Substitutions in a nanobody designed against a Duganella DUF1493 protein

The starting design was a 120-residue nanobody that sat mainly against the C-terminal region of a DUF1493 family protein from an unclassified Duganella. All structures and binding outcomes here were predicted computationally, and none was measured in an experiment.

Target: MKNYIWNELENFVRKEVGVFPAKILKRDTSLEDDLDVTGDDSDIFMEKFFGHFQVNVGDFDIDRYFSGEGGGLLGMLTKAILLKNAGKPNKIPLTLGMLEKAIVLKIWDTKQIESGI

Starting nanobody: QVQLVESGGGLVQAGGSLRLSCAASGSISPFIQMGWYRQAPGKQREVVATSNFRGLTNYADSVKGRFTISRDNDKNTVDLQMNNLKPEDTADYYCRAVSLGPDGILELYWGQGTQVTVSS

Co-folded model of the target and the binder:
Amino acid sequence: MKNYIWNELENFVRKEVGVFPAKILKRDTSLEDDLDVTGDDSDIFMEKFFGHFQVNVGDFDIDRYFSGEGGGLLGMLTKAILLKNAGKPNKIPLTLGMLEKAIVLKIWDTKQIESGI
Amino acid sequence: QVQLVESGGGLVQAGGSLRLSCAASGSISPFIQMGWYRQAPGKQREVVATSNFRGLTNYADSVKGRFTISRDNDKNTVDLQMNNLKPEDTADYYCRAVSLGPDGILELYWGQGTQVTVSS
Repeated sequence: MKNYIWNELENFVRKEVGVFPAKILKRDTSLEDDLDVTGDDSDIFMEKFFGHFQVNVGDFDIDRYFSGEGGGLLGMLTKAILLKNAGKPNKIPLTLGMLEKAIVLKIWDTKQIESGI
Repeated sequence: QVQLVESGGGLVQAGGSLRLSCAASGSISPFIQMGWYRQAPGKQREVVATSNFRGLTNYADSVKGRFTISRDNDKNTVDLQMNNLKPEDTADYYCRAVSLGPDGILELYWGQGTQVTVSS
């Protein structure tokens, strides 16, 4: 049961993000920090995720998890500047394990999704 | 040891009503979610309705407005009131409970199922 859901999630992520076959995806892998899903890509990814797995969006708040900065060089420079100035980013990492929980629960409930992180 | 026991299934005429009940035994830990799934012959098991510990509910589009899920956290029960039943609601109905394990991993528990048959 668990391996089936994880396998389906992993396949979806590899296809939508374009992850190299050799890269290992884990439940603690972050969409933004580890896979560079940012900016408009984060909106598109989450929309496709909710649709593909038929997960009710619930109380999902994209601004809670994604900084809104674009990917690539400009996004990386902006992120580096914010880290230097603020010390720590003020965002919650959205991990593949959290996506897996949402698939199991069929609804995004932020409190339950973030429990046990 | 968790056991889920469904009741309330049976044969009903189209347009009729049934109330399914599911009671959890063997655990005193609260479930973060309880819900109802169904499986018609030759089809995949699908979610019908869920209710989490905080009262947030989710319904399949095909049952919205006709089915109502209710949960009693103190009794560890979840009920499904099914009104205006249609022949396409014919299926085995399964109760599912979800708990959060110590490592943050979800643990799933399934009931044995109760048959609902809606005749035209």

Numbering runs sequentially along each chain, without an antibody scheme. The nanobody covered a target helix bearing Lys101, Val104 and Leu105, the loop from Lys106 to Asp109, and the next helix at Lys111 and Gln112. Its CDR3 laid Val98, Leu106 and Leu108 against the first of these helices, while its Gln33 and Arg96 hydrogen-bonded to the backbone at that helix's end. CDR2 met the loop and the following helix through Asn52, Arg54, Leu56 and Asn58. Each candidate was compared with the baseline, meaning the best design up to that point.

The first candidate carried Phe53Val in CDR2, where the phenylalanine only grazed target Gln112. The calculation favored it, and it became the baseline. Valine made equally little contact, although neighboring binder Arg54 now packed against target Asp109. The smaller residue may have let the loop settle, but its own contacts did not explain the gain.

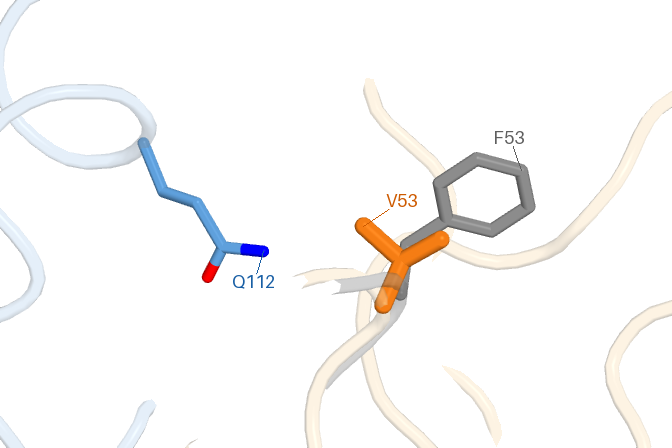
Phe53Val beside target Gln112, with the old side chain in gray, the new one in orange and target residues in blue. The close-ups each come from a single predicted structure, whose polar contacts are dashed; the text follows the consensus of the predictions, so the two can differ.

Leu100Glu replaced a CDR3 leucine that rested on target Ser115. This substitution was favored and carried forward. The glutamate formed a salt bridge with target Lys101 and a hydrogen bond to Ser115, so a carboxylate probably suited these polar neighbors better than a hydrocarbon did.

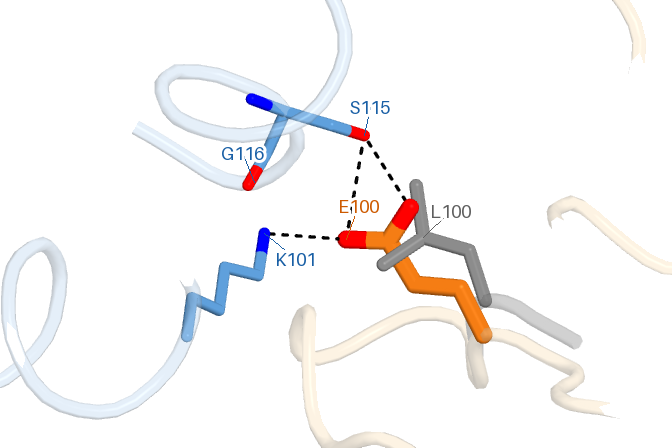
Leu100Glu with target Lys101, Ser115 and Gly116.

Arg54Trp changed a CDR2 arginine that formed a salt bridge with target Asp109 while lying against the similarly charged target Lys111. It was strongly disfavored by the calculation. Tryptophan packed against target Lys111 and Gln112 and made no salt bridge. The large, rigid ring may have fitted this polar edge poorly, so the lost charge pair need not have been the cause.

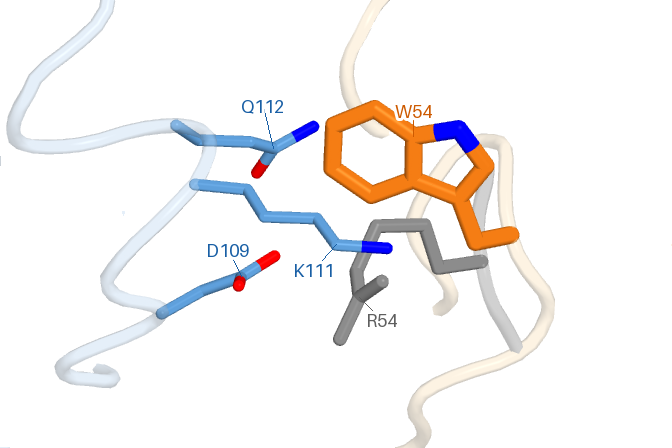
Arg54Trp with target Asp109, Lys111 and Gln112.

Asn52Gly removed a CDR2 side chain that hydrogen-bonded to target Asp109 and leaned on target Gln112. The calculation was essentially indifferent, and the baseline stayed. Glycine scarcely reached either residue, and the binder also lost Ile32's backbone hydrogen bond and Arg54's salt bridge. New contacts may have compensated: the backbone of binder Val53 bonded to target Gln112, and binder Leu56 met target Gly58 and Asp59.

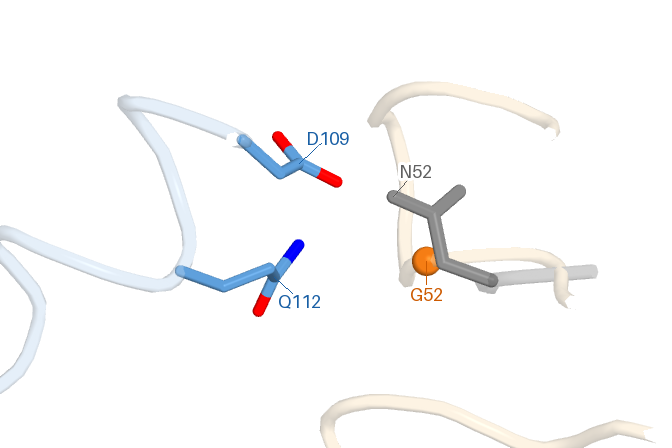
Asn52Gly with target Asp109 and Gln112.

In CDR1, Gln33Met altered a glutamine that both packed against target Leu105 and hydrogen-bonded to its backbone. The candidate was heavily disfavored. Methionine kept the packing without the bond, and the nanobody shifted, gaining some packing elsewhere but losing hydrogen bonds to target Gln112 and the Lys106 backbone. The glutamine amide probably helped hold the whole interface in register.

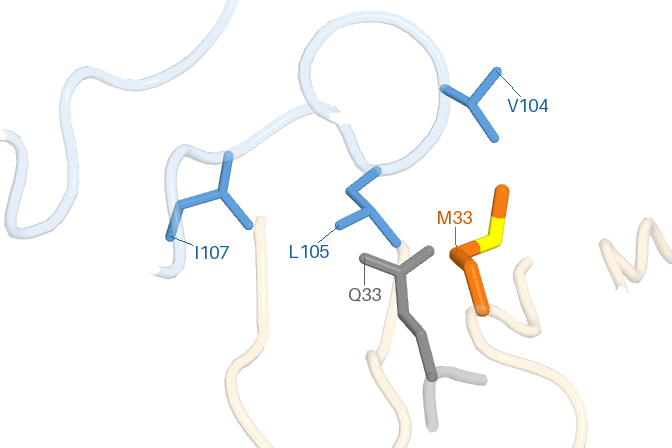
Gln33Met with target Val104, Leu105 and Ile107.

Gln33Lys put a positive charge in place of the same glutamine on target Leu105. The calculation strongly disfavored it and could not place the nanobody reliably, leaving no new contacts to interpret. Lysine can donate hydrogen bonds, so the site seemed to need something more specific, perhaps the shape and neutrality of an amide.

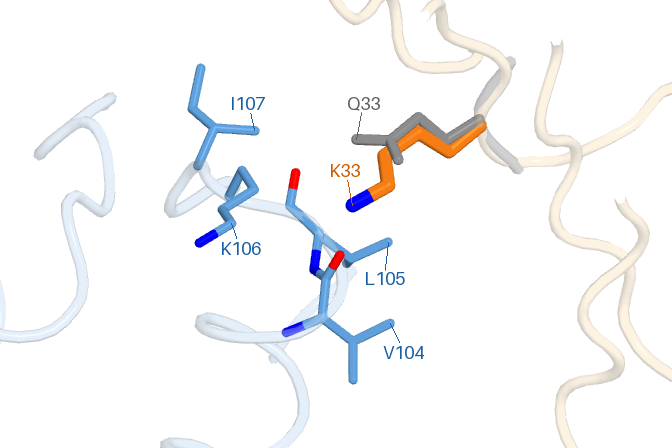
Gln33Lys laid onto the baseline pose, with target Val104, Leu105, Lys106 and Ile107.

Ser99Gln lengthened a CDR3 residue that had no consistent contact with the target. It was neither favored nor disfavored, and serine was retained. Glutamine found no lasting partner either, which likely explained why the exchange mattered so little.

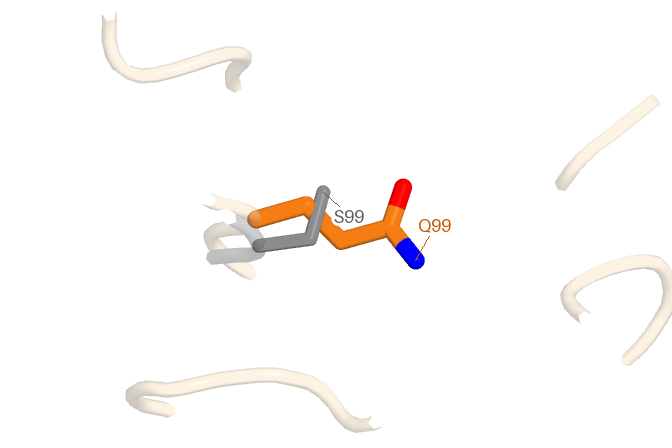
Ser99Gln, with no target residue near enough to be drawn.

Further along CDR3, Leu108Asp replaced a leucine lying against target Val104. The calculation disfavored this candidate. Aspartate made no stable contact, and in CDR2, Leu56 came off target Ile107 while Asn58 lost its bond to the target Lys106 backbone. A charged group was probably a poor neighbor for the nonpolar valine, with effects that spread across the interface.

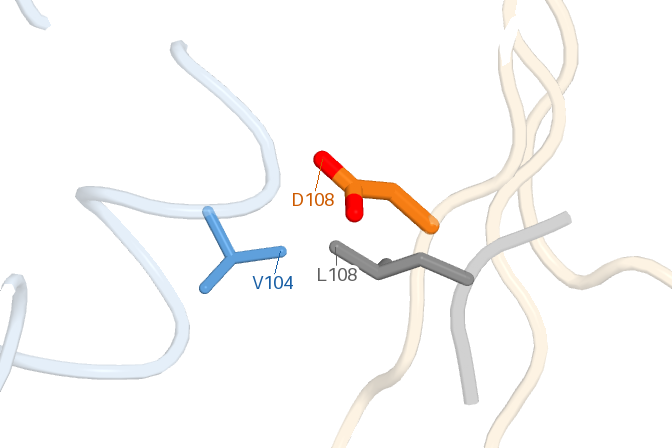
Leu108Asp with target Val104.

Ile32Val/Thr57Ile/Glu100Arg changed all three CDRs together. In the baseline, the Ile32 backbone bonded to target Gln112, Thr57 brushed target Ile107, and Glu100 engaged target Lys101 and Ser115. The combination was strongly disfavored, and no dependable binding arrangement emerged. Placing arginine near target Lys101 was a plausible cause, but this candidate alone could not separate the three substitutions.

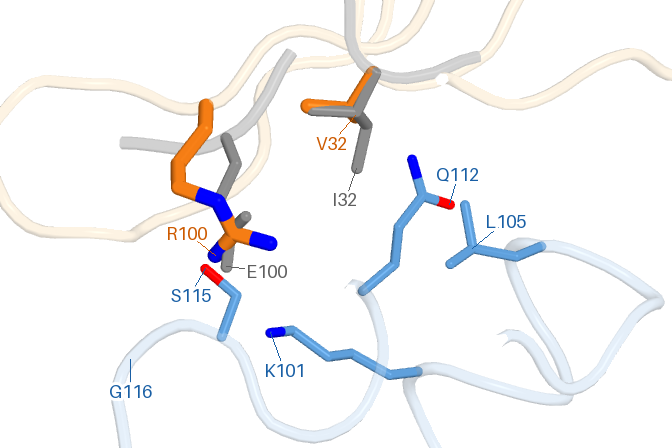
Glu100Arg and Ile32Val laid onto the baseline pose, with target Lys101, Leu105, Gln112, Ser115 and Gly116.

Ile105Gln introduced a polar side chain at a CDR3 position with no persistent target contact. It came out about level with the baseline and was not kept. Glutamine only skimmed target Lys2, suggesting that this position lay outside the working part of the interface.

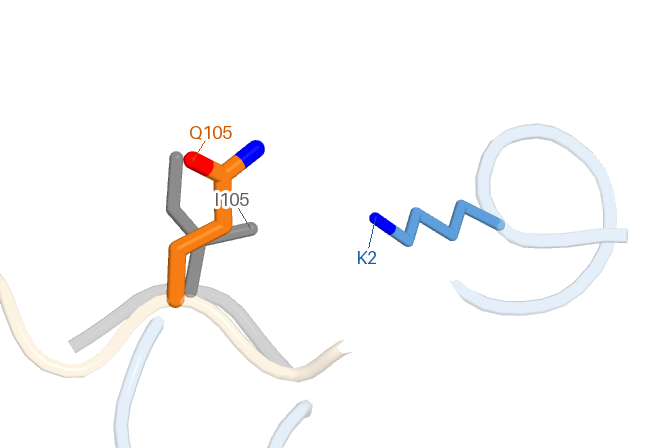
Ile105Gln with target Lys2.

Val53Ile added one carbon to the CDR2 valine at the fringe of target Gln112. The calculation showed no real preference, so the baseline kept valine. Isoleucine touched Gln112 just as lightly, and the position apparently had room for either branched side chain.

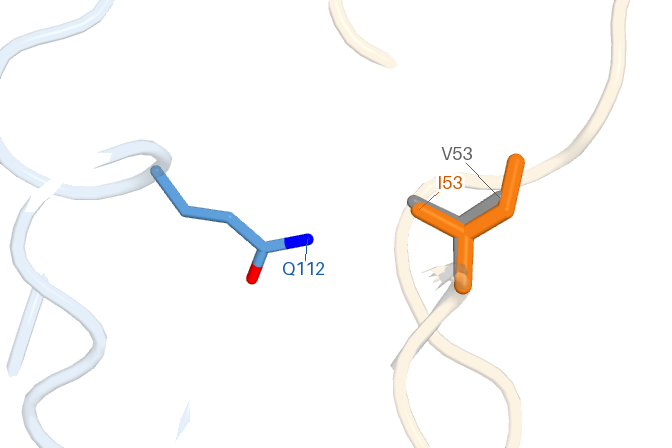
Val53Ile with target Gln112.

Ile32Val was then tried alone, shortening the CDR1 residue whose backbone bonded to target Gln112. The result was about even, and the baseline stood. Valine packed against Gln112 in place of that bond, and binder Asn52 lost its packing there. Meanwhile binder Glu100 gained a hydrogen bond to target Gln112, and the binder Gly104 backbone gained one to target Lys101. These exchanges may have canceled out, making Ile32Val an unlikely sole cause of the earlier triple's decline.

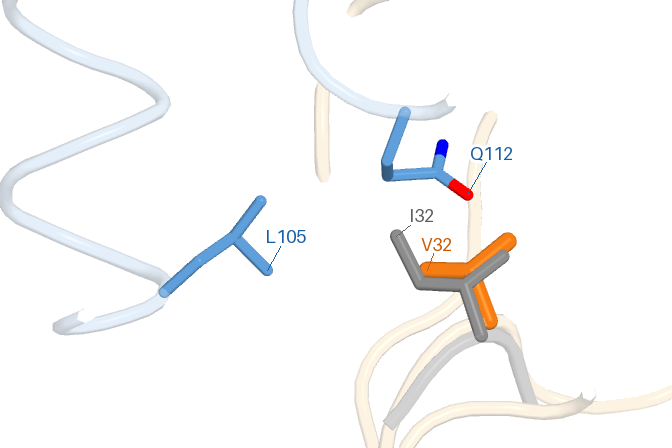
Ile32Val with target Leu105 and Gln112.

Glu100Lys reversed the charge of the CDR3 residue paired with target Lys101 and hydrogen-bonded to target Ser115. This was sharply disfavored by the calculation, which left the nanobody's placement uncertain. Trading a salt bridge for repulsion between two lysines was the likely reason, consistent with the result for the triple containing Glu100Arg.

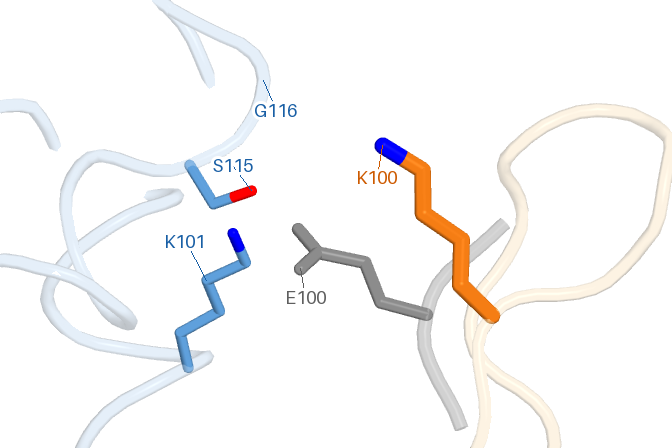
Glu100Lys laid onto the baseline pose, with target Lys101, Ser115 and Gly116.

Asn52Arg placed a long, positive side chain where asparagine contacted target Asp109 and Gln112. It was strongly disfavored and gave no trustworthy model of the complex. Although arginine can pair with aspartate, there was probably too little room here, a reading that fitted the earlier tolerance of glycine.

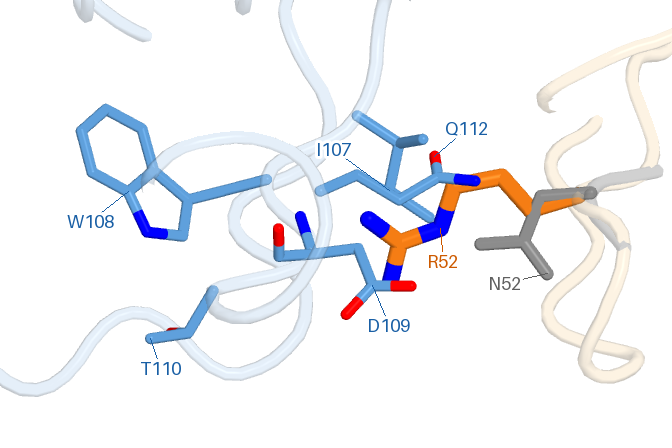
Asn52Arg laid onto the baseline pose, with target Ile107, Trp108, Asp109, Thr110 and Gln112.

Leu56His exchanged the CDR2 leucine that lay across target Ile107 and Asp109. The calculation favored the baseline over it. Histidine held no steady contact, and binder Asn58 lost its hydrogen bond to the target Lys106 backbone. The flat, more polar ring presumably could not reproduce leucine's fit against the loop.

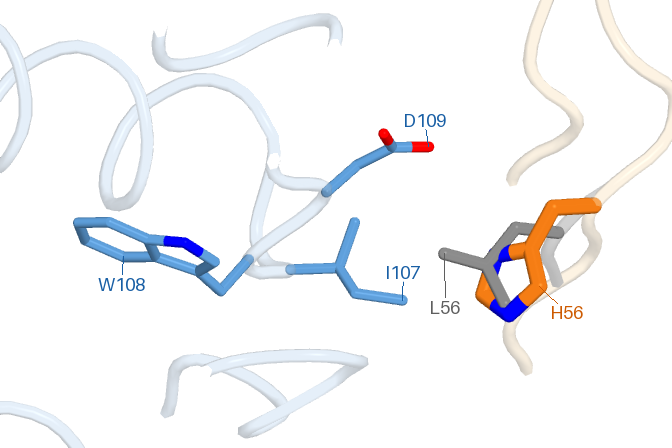
Leu56His with target Ile107, Trp108 and Asp109.

Asn52His put a ring in place of the asparagine that bonded to target Asp109 and packed against target Gln112. It was disfavored by a wide margin. Histidine lay against target Ile107 instead, while binder Ile32 lost its backbone bond to Gln112 and met target Leu105. Taken with glycine and arginine, this suggested that extra bulk at binder position 52 cost more than a missing hydrogen bond.

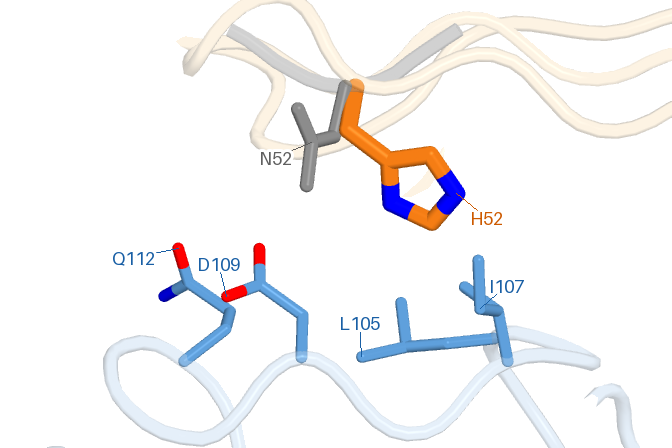
Asn52His with target Leu105, Ile107, Asp109 and Gln112.

Val53Ile/Arg54Asp/Leu108Val combined two CDR2 substitutions with one in CDR3. Beforehand, Val53 grazed target Gln112, Arg54 paired with target Asp109 beside target Lys111, and Leu108 rested on target Val104. The calculation favored this candidate, and it became the baseline. Ile53 remained marginal, Val108 lightly touched target Met1 and Val104, and Asp54 sat near the like charge of target Asp109. Binder Ile32 gained packing on target Leu105, while its backbone bond and Asn52's packing at target Gln112 were lost. Removing a positive charge near target Lys111 may have helped, but the contacts did not readily explain the gain, and no single substitution could be credited.

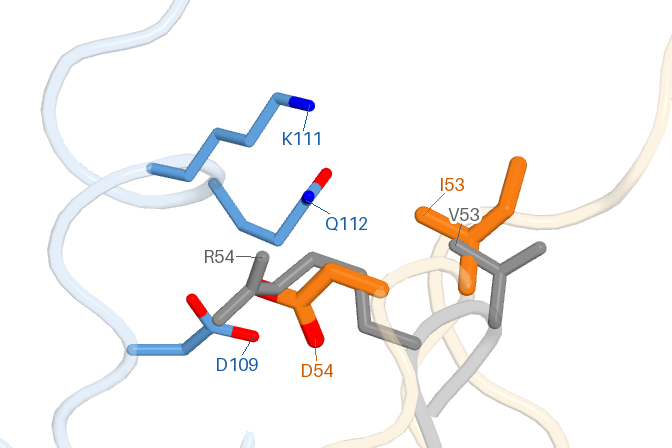
Arg54Asp and Val53Ile with target Asp109, Lys111 and Gln112.

That candidate was the best overall. It differed from the start by Phe53Ile/Arg54Asp/Leu100Glu/Leu108Val, was strongly favored over it, and had a confidently predicted interface.

Final nanobody: QVQLVESGGGLVQAGGSLRLSCAASGSISPFIQMGWYRQAPGKQREVVATSNIDGLTNYADSVKGRFTISRDNDKNTVDLQMNNLKPEDTADYYCRAVSEGPDGILEVYWGQGTQVTVSS

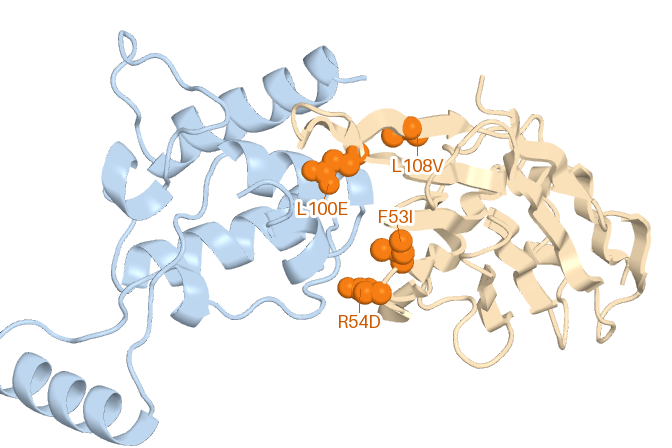
The whole final complex, with the target in pale blue, the binder in pale orange and side chains that differ from the start as orange spheres.

For this target, the predictions favored a binder that covered target Val104 and Leu105 with nonpolar side chains and hydrogen-bonded to their backbone. In the final design, binder Ile32, Val98 and Leu106 supplied the packing, and Gln33 and Arg96 supplied the bonds. Neither methionine nor lysine could stand in for Gln33. The predictions also favored glutamate at binder position 100, facing target Lys101 and Ser115. Along the target loop, they favored leucine at binder position 56 against Ile107 and a small residue at binder position 52 beside Asp109. Binder Asn58 added a hydrogen bond to target Asn56, although it, like Arg96, Val98 and Leu106, was never varied.

There was more freedom at binder positions 99 and 105, and either valine or isoleucine served at 32 and 53. Aspartate at 54 and valine at 108 were supported only as part of a combination. What the predictions argued against in the binder was positive charge at 100, loss of the amide at 33, bulk at 52, tryptophan at 54, histidine at 56 and aspartate at 108.